Mutating a minibinder against a Saccharomycetales GRAM domain-containing protein

Target, the GRAM domain-containing protein: MSLNWVMLKEGNPPFVLLPEETLKFQSPERNGIELKAKYEKGAANITATGRIFLTTKRIVFVSSHGDFNSFTILFPQIKAHTLEQPWFGPNRWRGSFVNESLENGLRQEVYDFTLVFNEGGAFEFVKMFDKVFTDVGEQLPAYSER

Starting minibinder: DKIAEAYAIMRELKKAVEENGSEELAIRLQIVYDSVFLKKDLSDKQFEILFKALEKIRKELNQ

A model of the two together, with the target as the first chain:
């Protein structure tokens, strides 16, 4: 996971795709993301508004405004995930990760990131996420030398 | 501290490549970033590989 480390570009998607990486989902511009320490009482949320992207390798959030300009998490870093379907308000998709770095101002503890689907698309996202996340889990680690 | 030095170079190159680099350089830099973010701790050998990769990108940017 990282904040503000996505290499941005002009066009669509607004970030560079890695080798063999393909875009699988993109959202409208007014969806949300929230980051919060899972077990810390009174932890402030770190939030942004923008676009949700799913690729074959990662989740990317590119902000139009908020506390950060970009968020990314690689699939191996996601420890747990769930879809929340409240009776009122937008659907929310939550993933958990362990923050290992102090560089981003976060503590070394378990965090949630929550995607807030203010403009819909949560079920399409979950369907595609489950597909690409399962595919990564079935792959053998890449051998680094040829 | 080697990790603090690495982040300083990474931050400098992000700005430079986004402003003046090619898409190819941006892809290579993102690969380097993601390799750092996947690891809990870096060994001295891993830091050597990281600094060499960043320096290679810097040299190509300045060509």
């Amino acid at each position: 996971m990282s904040l503000n480390w996505v290499m941005l570009k002009e066009g669509n998607p607004p970030f560079v795709l890695l080798p063999e990486e393909t875009l699988k989902f993109q959202s409208p511009e007014r969806n949300g993301i929230e980051l919060k320490a899972k077990y810390e009482k009174g932890a402030a949320n770190i939030t942004a508004t923008g676009r949700i992207f799913l690729t074959t390798k990662r989740i990317v959030f590119v902000s139009s405004h908020g506390d950060f300009n970009s968020f990314t998490i690689l699939f191996p870093q996601i420890k747990a995930h769930t879809l929340e379907q409240p009776w009122f308000g937008p659907n929310r998709w939550r993933g958990s990760f362990v923050n290992e770095s102090l560089e981003n101002g976060l503590r070394q503890e378990v965090y949630d990131f929550t995607l807030v689907f203010n403009e819909g698309g949560a079920f399409e996202f979950v369907k595609m996420f489950d597909k690409v996340f399962t595919d990564v889990g079935e792959q053998l680690p890449a051998y680094s030398e040829r | 501290d080697k990790i603090a030095e690495a982040y300083a170079i990474m931050r400098e190159l992000k700005k430079a490549v986004e402003e003046n680099g090619s898409e190819e350089l941006a892809i290579r830099l993102q690969i380097v970033y993601d390799s750092v973010f996947l690891k809990k701790d870096l060994s001295d050998k891993q830091f050597e590989i990281l600094f060499k990769a960043l320096e290679k990108i810097r040299k190509e940017l300045n060509q």

All structures and effects on binding described here come from computation, and none has been measured.

The first variant changes binder glutamate 18 to aspartate. Glu18, in helix 1, rests against target Met7 and hydrogen bonds to the backbone of target Leu8. Predicted affinity is much lower than for the starting design, which remains the incumbent. Asp18 loses both interactions, and other contacts fade too, including the hydrogen bond from binder Gln30 to the target Trp5 backbone. Aspartate keeps the charge but is one methylene shorter, so it probably cannot reach.

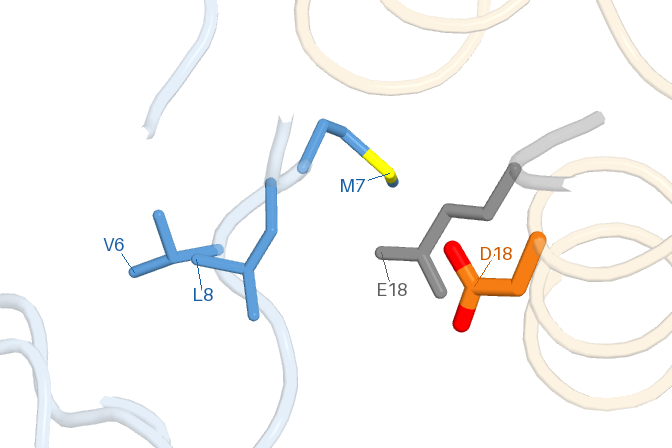
Glutamate 18 to aspartate near target Val6, Met7 and Leu8, with the old side chain gray, the new one orange and target residues blue. In every panel, a dashed line is a polar contact in that particular model; the text counts only contacts that most of the models share.

The same binder position goes from glutamate 18 to phenylalanine, replacing the side chain that meets target Met7 and Leu8. This is predicted to weaken binding greatly, and the incumbent stays. Phe18 finds no lasting partner, although binder Lys14 gains a hydrogen bond to the target Asn4 backbone. A ring has no polar tip, and its bulk apparently cannot make up for the lost bond to Leu8.

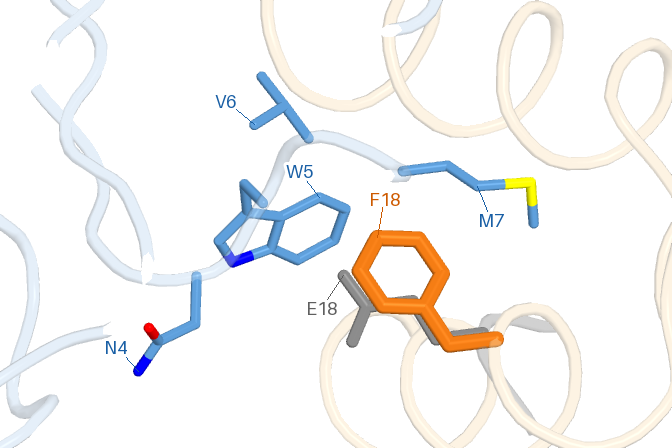
Glutamate 18 to phenylalanine near target Asn4, Trp5, Val6 and Met7, with the old binder overlaid on the new pose.

In binder helix 2, alanine 26 to isoleucine enlarges a residue that touches target Met7. The mutation is expected to hurt and is dropped. Ile26 reaches both Met7 and target Val16, and new polar contacts form elsewhere, but binder Val17 and Glu18 lose touch with Met7, and binder Ile27 with target Leu18. The branched side chain may crowd its neighbors away from the target.

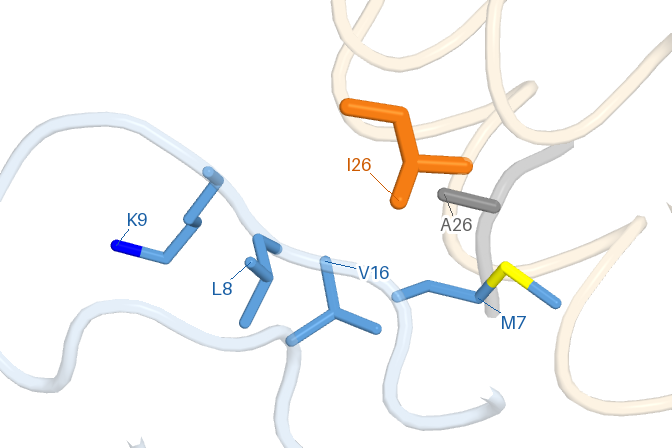
Alanine 26 to isoleucine beside target Met7, Leu8, Lys9 and Val16.

Next is lysine 14 to glutamine in binder helix 1. Lys14 lies across target Trp5 and Met7 and hydrogen bonds to the target Val6 backbone. The variant is predicted to bind more tightly and becomes the incumbent. Gln14 keeps the Met7 contact and bonds to the backbone of target Asn4, as binder Arg11 now also does. An amide can both donate and accept hydrogen bonds, which likely suits the exposed backbone of this loop.

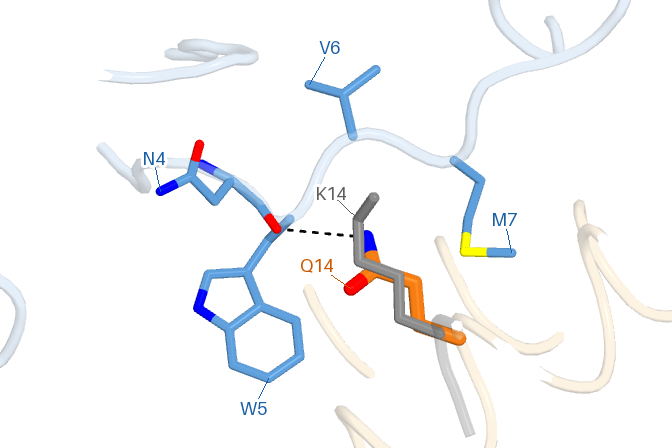
Lysine 14 to glutamine alongside target Asn4, Trp5, Val6 and Met7.

Binder tyrosine 33 to isoleucine alters a helix 2 residue that leans on target Trp5 and Met7. The change is predicted to be helpful, so it joins Gln14 in the incumbent. Ile33 touches only Trp5, while binder Gln14 adds a hydrogen bond to the target Val6 backbone. A more compact hydrophobic group may let the target loop settle closer to helix 1.

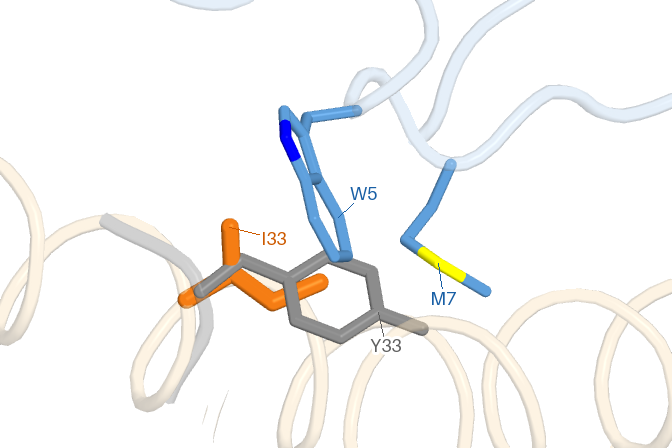
Tyrosine 33 to isoleucine next to target Trp5 and Met7.

Binder glutamate 18 to glutamine removes the charge from a residue whose contact in the incumbent is a hydrogen bond to the target Leu8 backbone. Predicted affinity is about the same, and Glu18 is retained. Gln18 preserves the bond and also touches target Met7. Taken with aspartate and phenylalanine, this suggests that length and a hydrogen-bonding tip matter here more than charge.

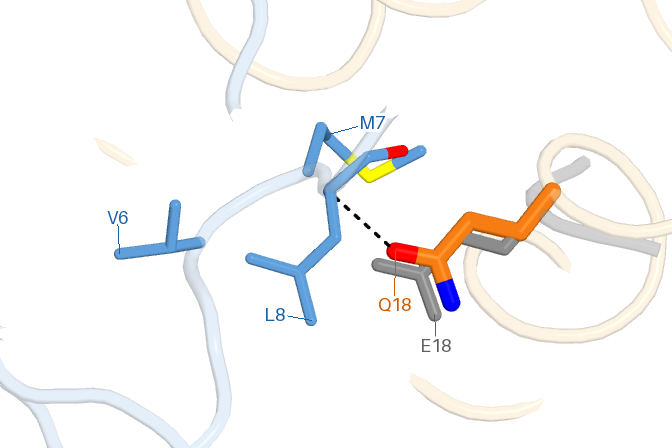
Glutamate 18 to glutamine near target Val6, Met7 and Leu8.

The mutation serine 22 to asparagine falls in the loop between binder helices 1 and 2, where Ser22 has no persistent contact with the target. It is predicted to strengthen binding, and the incumbent now carries Gln14, Asn22 and Ile33. Asn22 also stays clear of the target, so the contacts do not explain the gain.

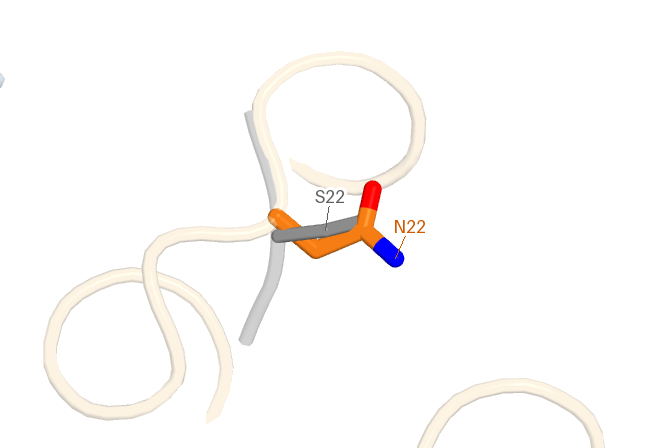
Serine 22 to asparagine, with no target residue near enough to draw.

Back in binder helix 1, methionine 10 to phenylalanine replaces a side chain that sits against target Trp5. The variant is predicted to bind far more weakly and is set aside. Phe10 touches target Met7 as well as Trp5, but binder Phe37 loses its backbone hydrogen bond to target Gln77, and binder Ile27 leaves target Leu18. The rigid ring probably shifts the binder where flexible methionine could adapt.

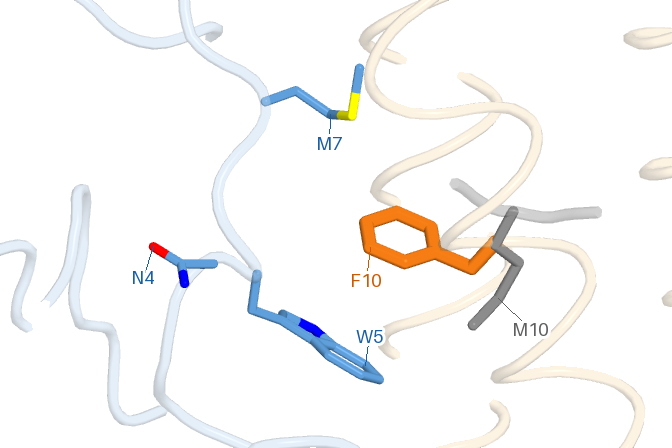
Methionine 10 to phenylalanine beside target Asn4, Trp5 and Met7.

One helical turn earlier, binder tyrosine 7 to aspartate changes a residue in contact with target Trp5 and Glu103. This is expected to hurt badly, so Tyr7 stays. Asp7 still touches both, but it puts a negative charge close to that of Glu103. Repulsion and the loss of the aromatic surface are both plausible causes.

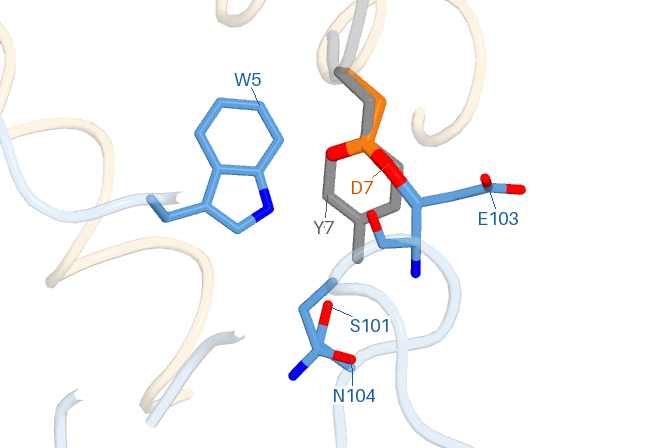
Tyrosine 7 to aspartate near target Trp5, Ser101, Glu103 and Asn104.

Binder isoleucine 33 to tryptophan puts a large ring system where isoleucine meets target Trp5. Predicted affinity is far lower, and the incumbent holds. Trp33 contacts the same residue, so a change of partners is not the explanation. Since tyrosine also fares worse than isoleucine, the site may be too tight for large aromatics.

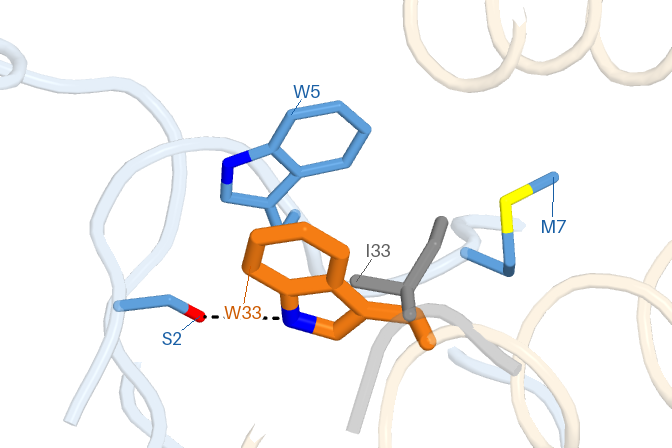
Isoleucine 33 to tryptophan near target Ser2, Trp5 and Met7.

In binder helix 3, isoleucine 49 to alanine trims a residue that makes no regular contact with the target. The mutation is predicted to be harmless but brings no gain, and it is not kept. Ala49 likewise has no target partner, consistent with a position outside the interface.

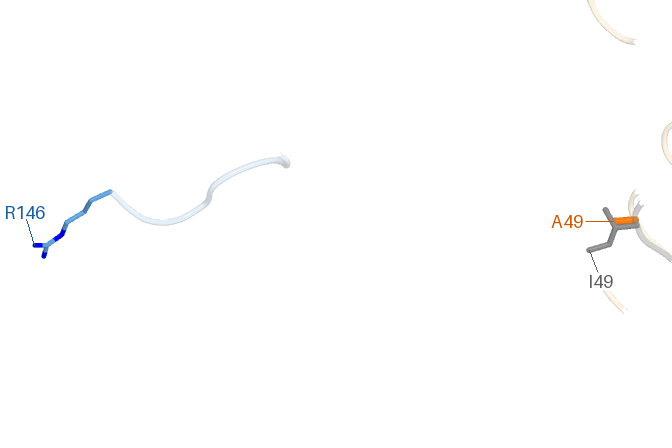
Isoleucine 49 to alanine, shown with target Arg146.

Binder glutamine 30 to isoleucine affects the middle of helix 2. Gln30 hydrogen bonds to the backbone of target Trp5 and Met7 and nestles against Met7 and target Leu18. The swap is predicted to be very harmful and is discarded. Ile30 touches target Met7, Val16 and Leu18 but cannot form the hydrogen bonds, and binder Glu23 and Leu38 slip from target Lys9 and Gln77, respectively. Extra hydrophobic contact seems a poor trade for leaving the target backbone without a polar partner.

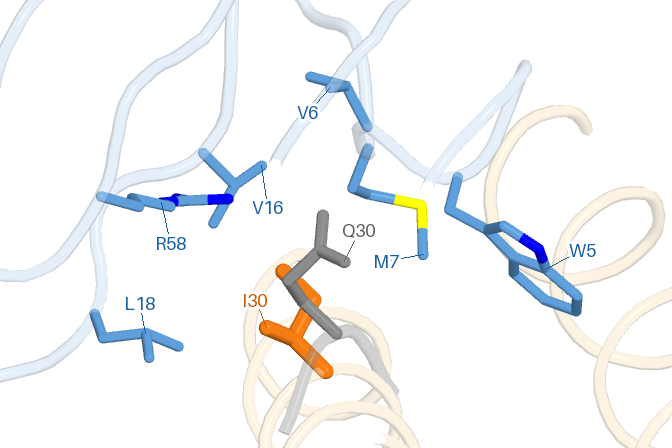
Glutamine 30 to isoleucine among target Trp5, Val6, Met7, Val16, Leu18 and Arg58.

With binder isoleucine 33 to alanine, the side chain resting on target Trp5 shrinks to a methyl group. This is predicted to weaken binding sharply, leaving Ile33 in place. Ala33 no longer reaches the target, binder Val17 and Ala26 lose target Met7, and binder Ile27 loses target Pro19. The position appears to need enough bulk to support Trp5, though less than tyrosine or tryptophan brings.

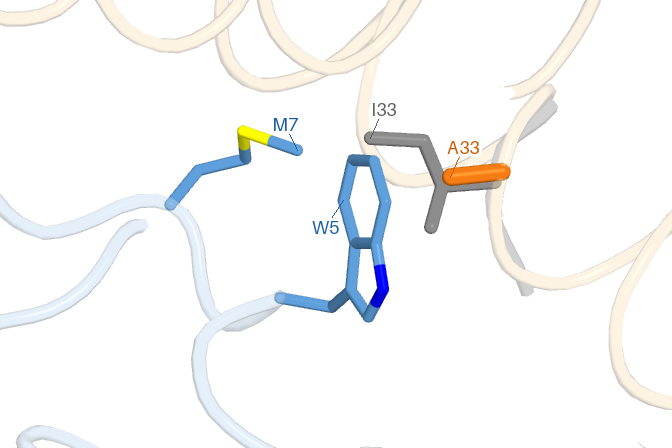
Isoleucine 33 to alanine next to target Trp5 and Met7.

Another helix 1 variant changes binder arginine 11 to tyrosine. Arg11 forms a salt bridge with target Glu103, hydrogen bonds to the target Asn4 backbone, and lies along Asn4 and Trp5. Predicted affinity is lower, so the incumbent is unchanged. Of those contacts, Tyr11 keeps only the one with Trp5. The likely cost is the long, positive side chain that links the Asn4 and Glu103 loops.

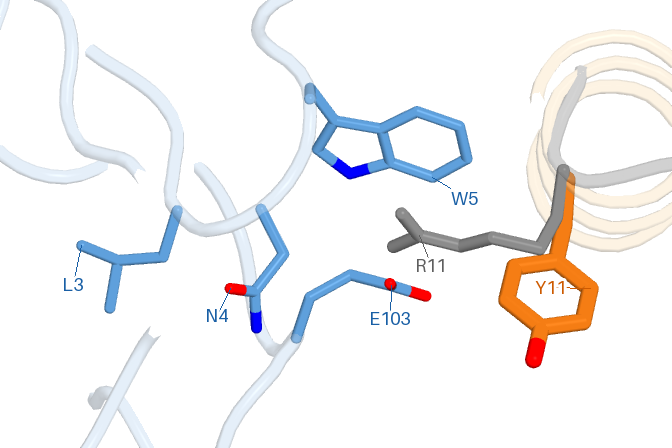
Arginine 11 to tyrosine near target Leu3, Asn4, Trp5 and Glu103.

Binder tyrosine 7 to phenylalanine takes the hydroxyl off the ring that touches target Trp5 and Glu103. The variant is predicted to bind about as tightly as the incumbent and does not replace it. Phe7 keeps both contacts, suggesting that the ring does the work and the hydroxyl is dispensable.

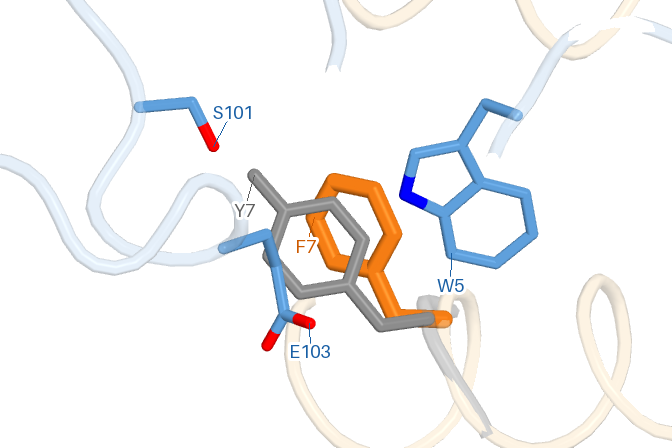
Tyrosine 7 to phenylalanine beside target Trp5, Ser101 and Glu103.

Near the end of binder helix 2, phenylalanine 37 to isoleucine replaces a residue that contacts target Ser2 and Trp5 and whose backbone hydrogen bonds to target Gln77. The mutation is expected to hurt a great deal and is not adopted. Ile37 gives up all of these and touches target Leu74 instead. The shorter, branched side chain probably cannot span the distance to Trp5.

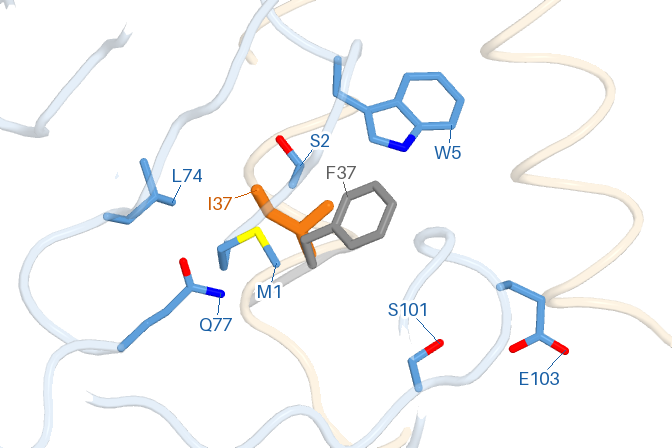
Phenylalanine 37 to isoleucine among target Met1, Ser2, Trp5, Leu74, Gln77, Ser101 and Glu103.

Binder tyrosine 7 to tryptophan enlarges the ring facing target Trp5 and Glu103. This is predicted to be harmful, and Tyr7 remains. Trp7 keeps Trp5 but trades Glu103 for target Ser101. Binder Phe37 loses its bond to target Gln77, and binder Lys40 its contact with target Glu100. The larger ring may nudge the end of helix 2 out of position.

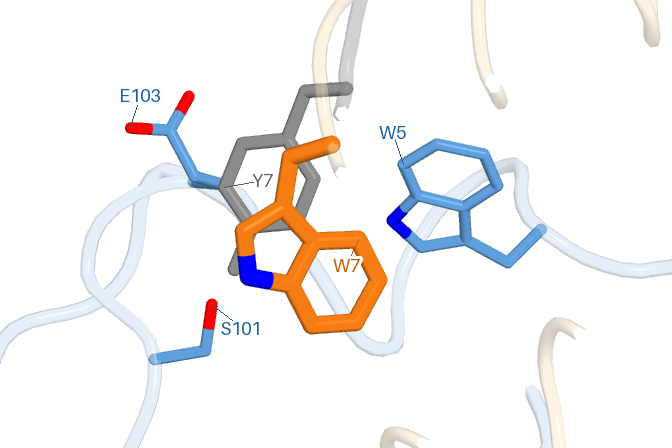
Tyrosine 7 to tryptophan beside target Trp5, Ser101 and Glu103.

The best design overall carries lysine 14 to glutamine, serine 22 to asparagine and tyrosine 33 to isoleucine. It is predicted to bind much more tightly than the starting design, and its interface is modelled with confidence.

Final minibinder: DKIAEAYAIMRELQKAVEENGNEELAIRLQIVIDSVFLKKDLSDKQFEILFKALEKIRKELNQ

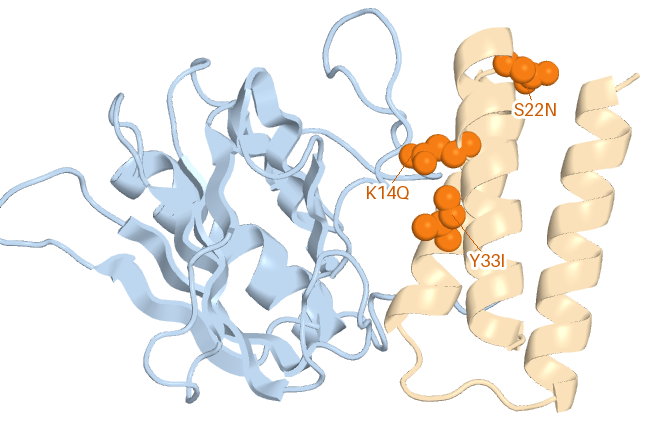
The final complex, with the target pale blue, the binder pale orange and the side chains that differ from the start as orange spheres.

The predictions favor a binder whose first two helices cradle the target's N-terminal loop, especially Trp5 and Met7. Around Trp5, they favor tyrosine or phenylalanine at binder position 7, flexible methionine at 10, medium-sized isoleucine at 33 and phenylalanine at 37. Beside Met7, small alanine is preferred at binder position 26. Binder Ile27 and Ile31 cover the target's hydrophobic patch at Val16, Leu18 and Pro19, and binder Asp34 and Leu38 meet target Leu74, though these positions are untested.

The loop's backbone calls for long polar side chains on the binder: glutamine at 14 and 30, glutamate or glutamine at 18, and arginine at 11, which also pairs with target Glu103. Asparagine at binder position 22 is favored for reasons the contacts do not reveal. The predictions argue against placing a negative charge beside target Glu103, shortening side chains that must reach the loop, exchanging backbone hydrogen bonds for hydrophobic contact, and adding bulk at binder positions 7, 10, 26 or 33.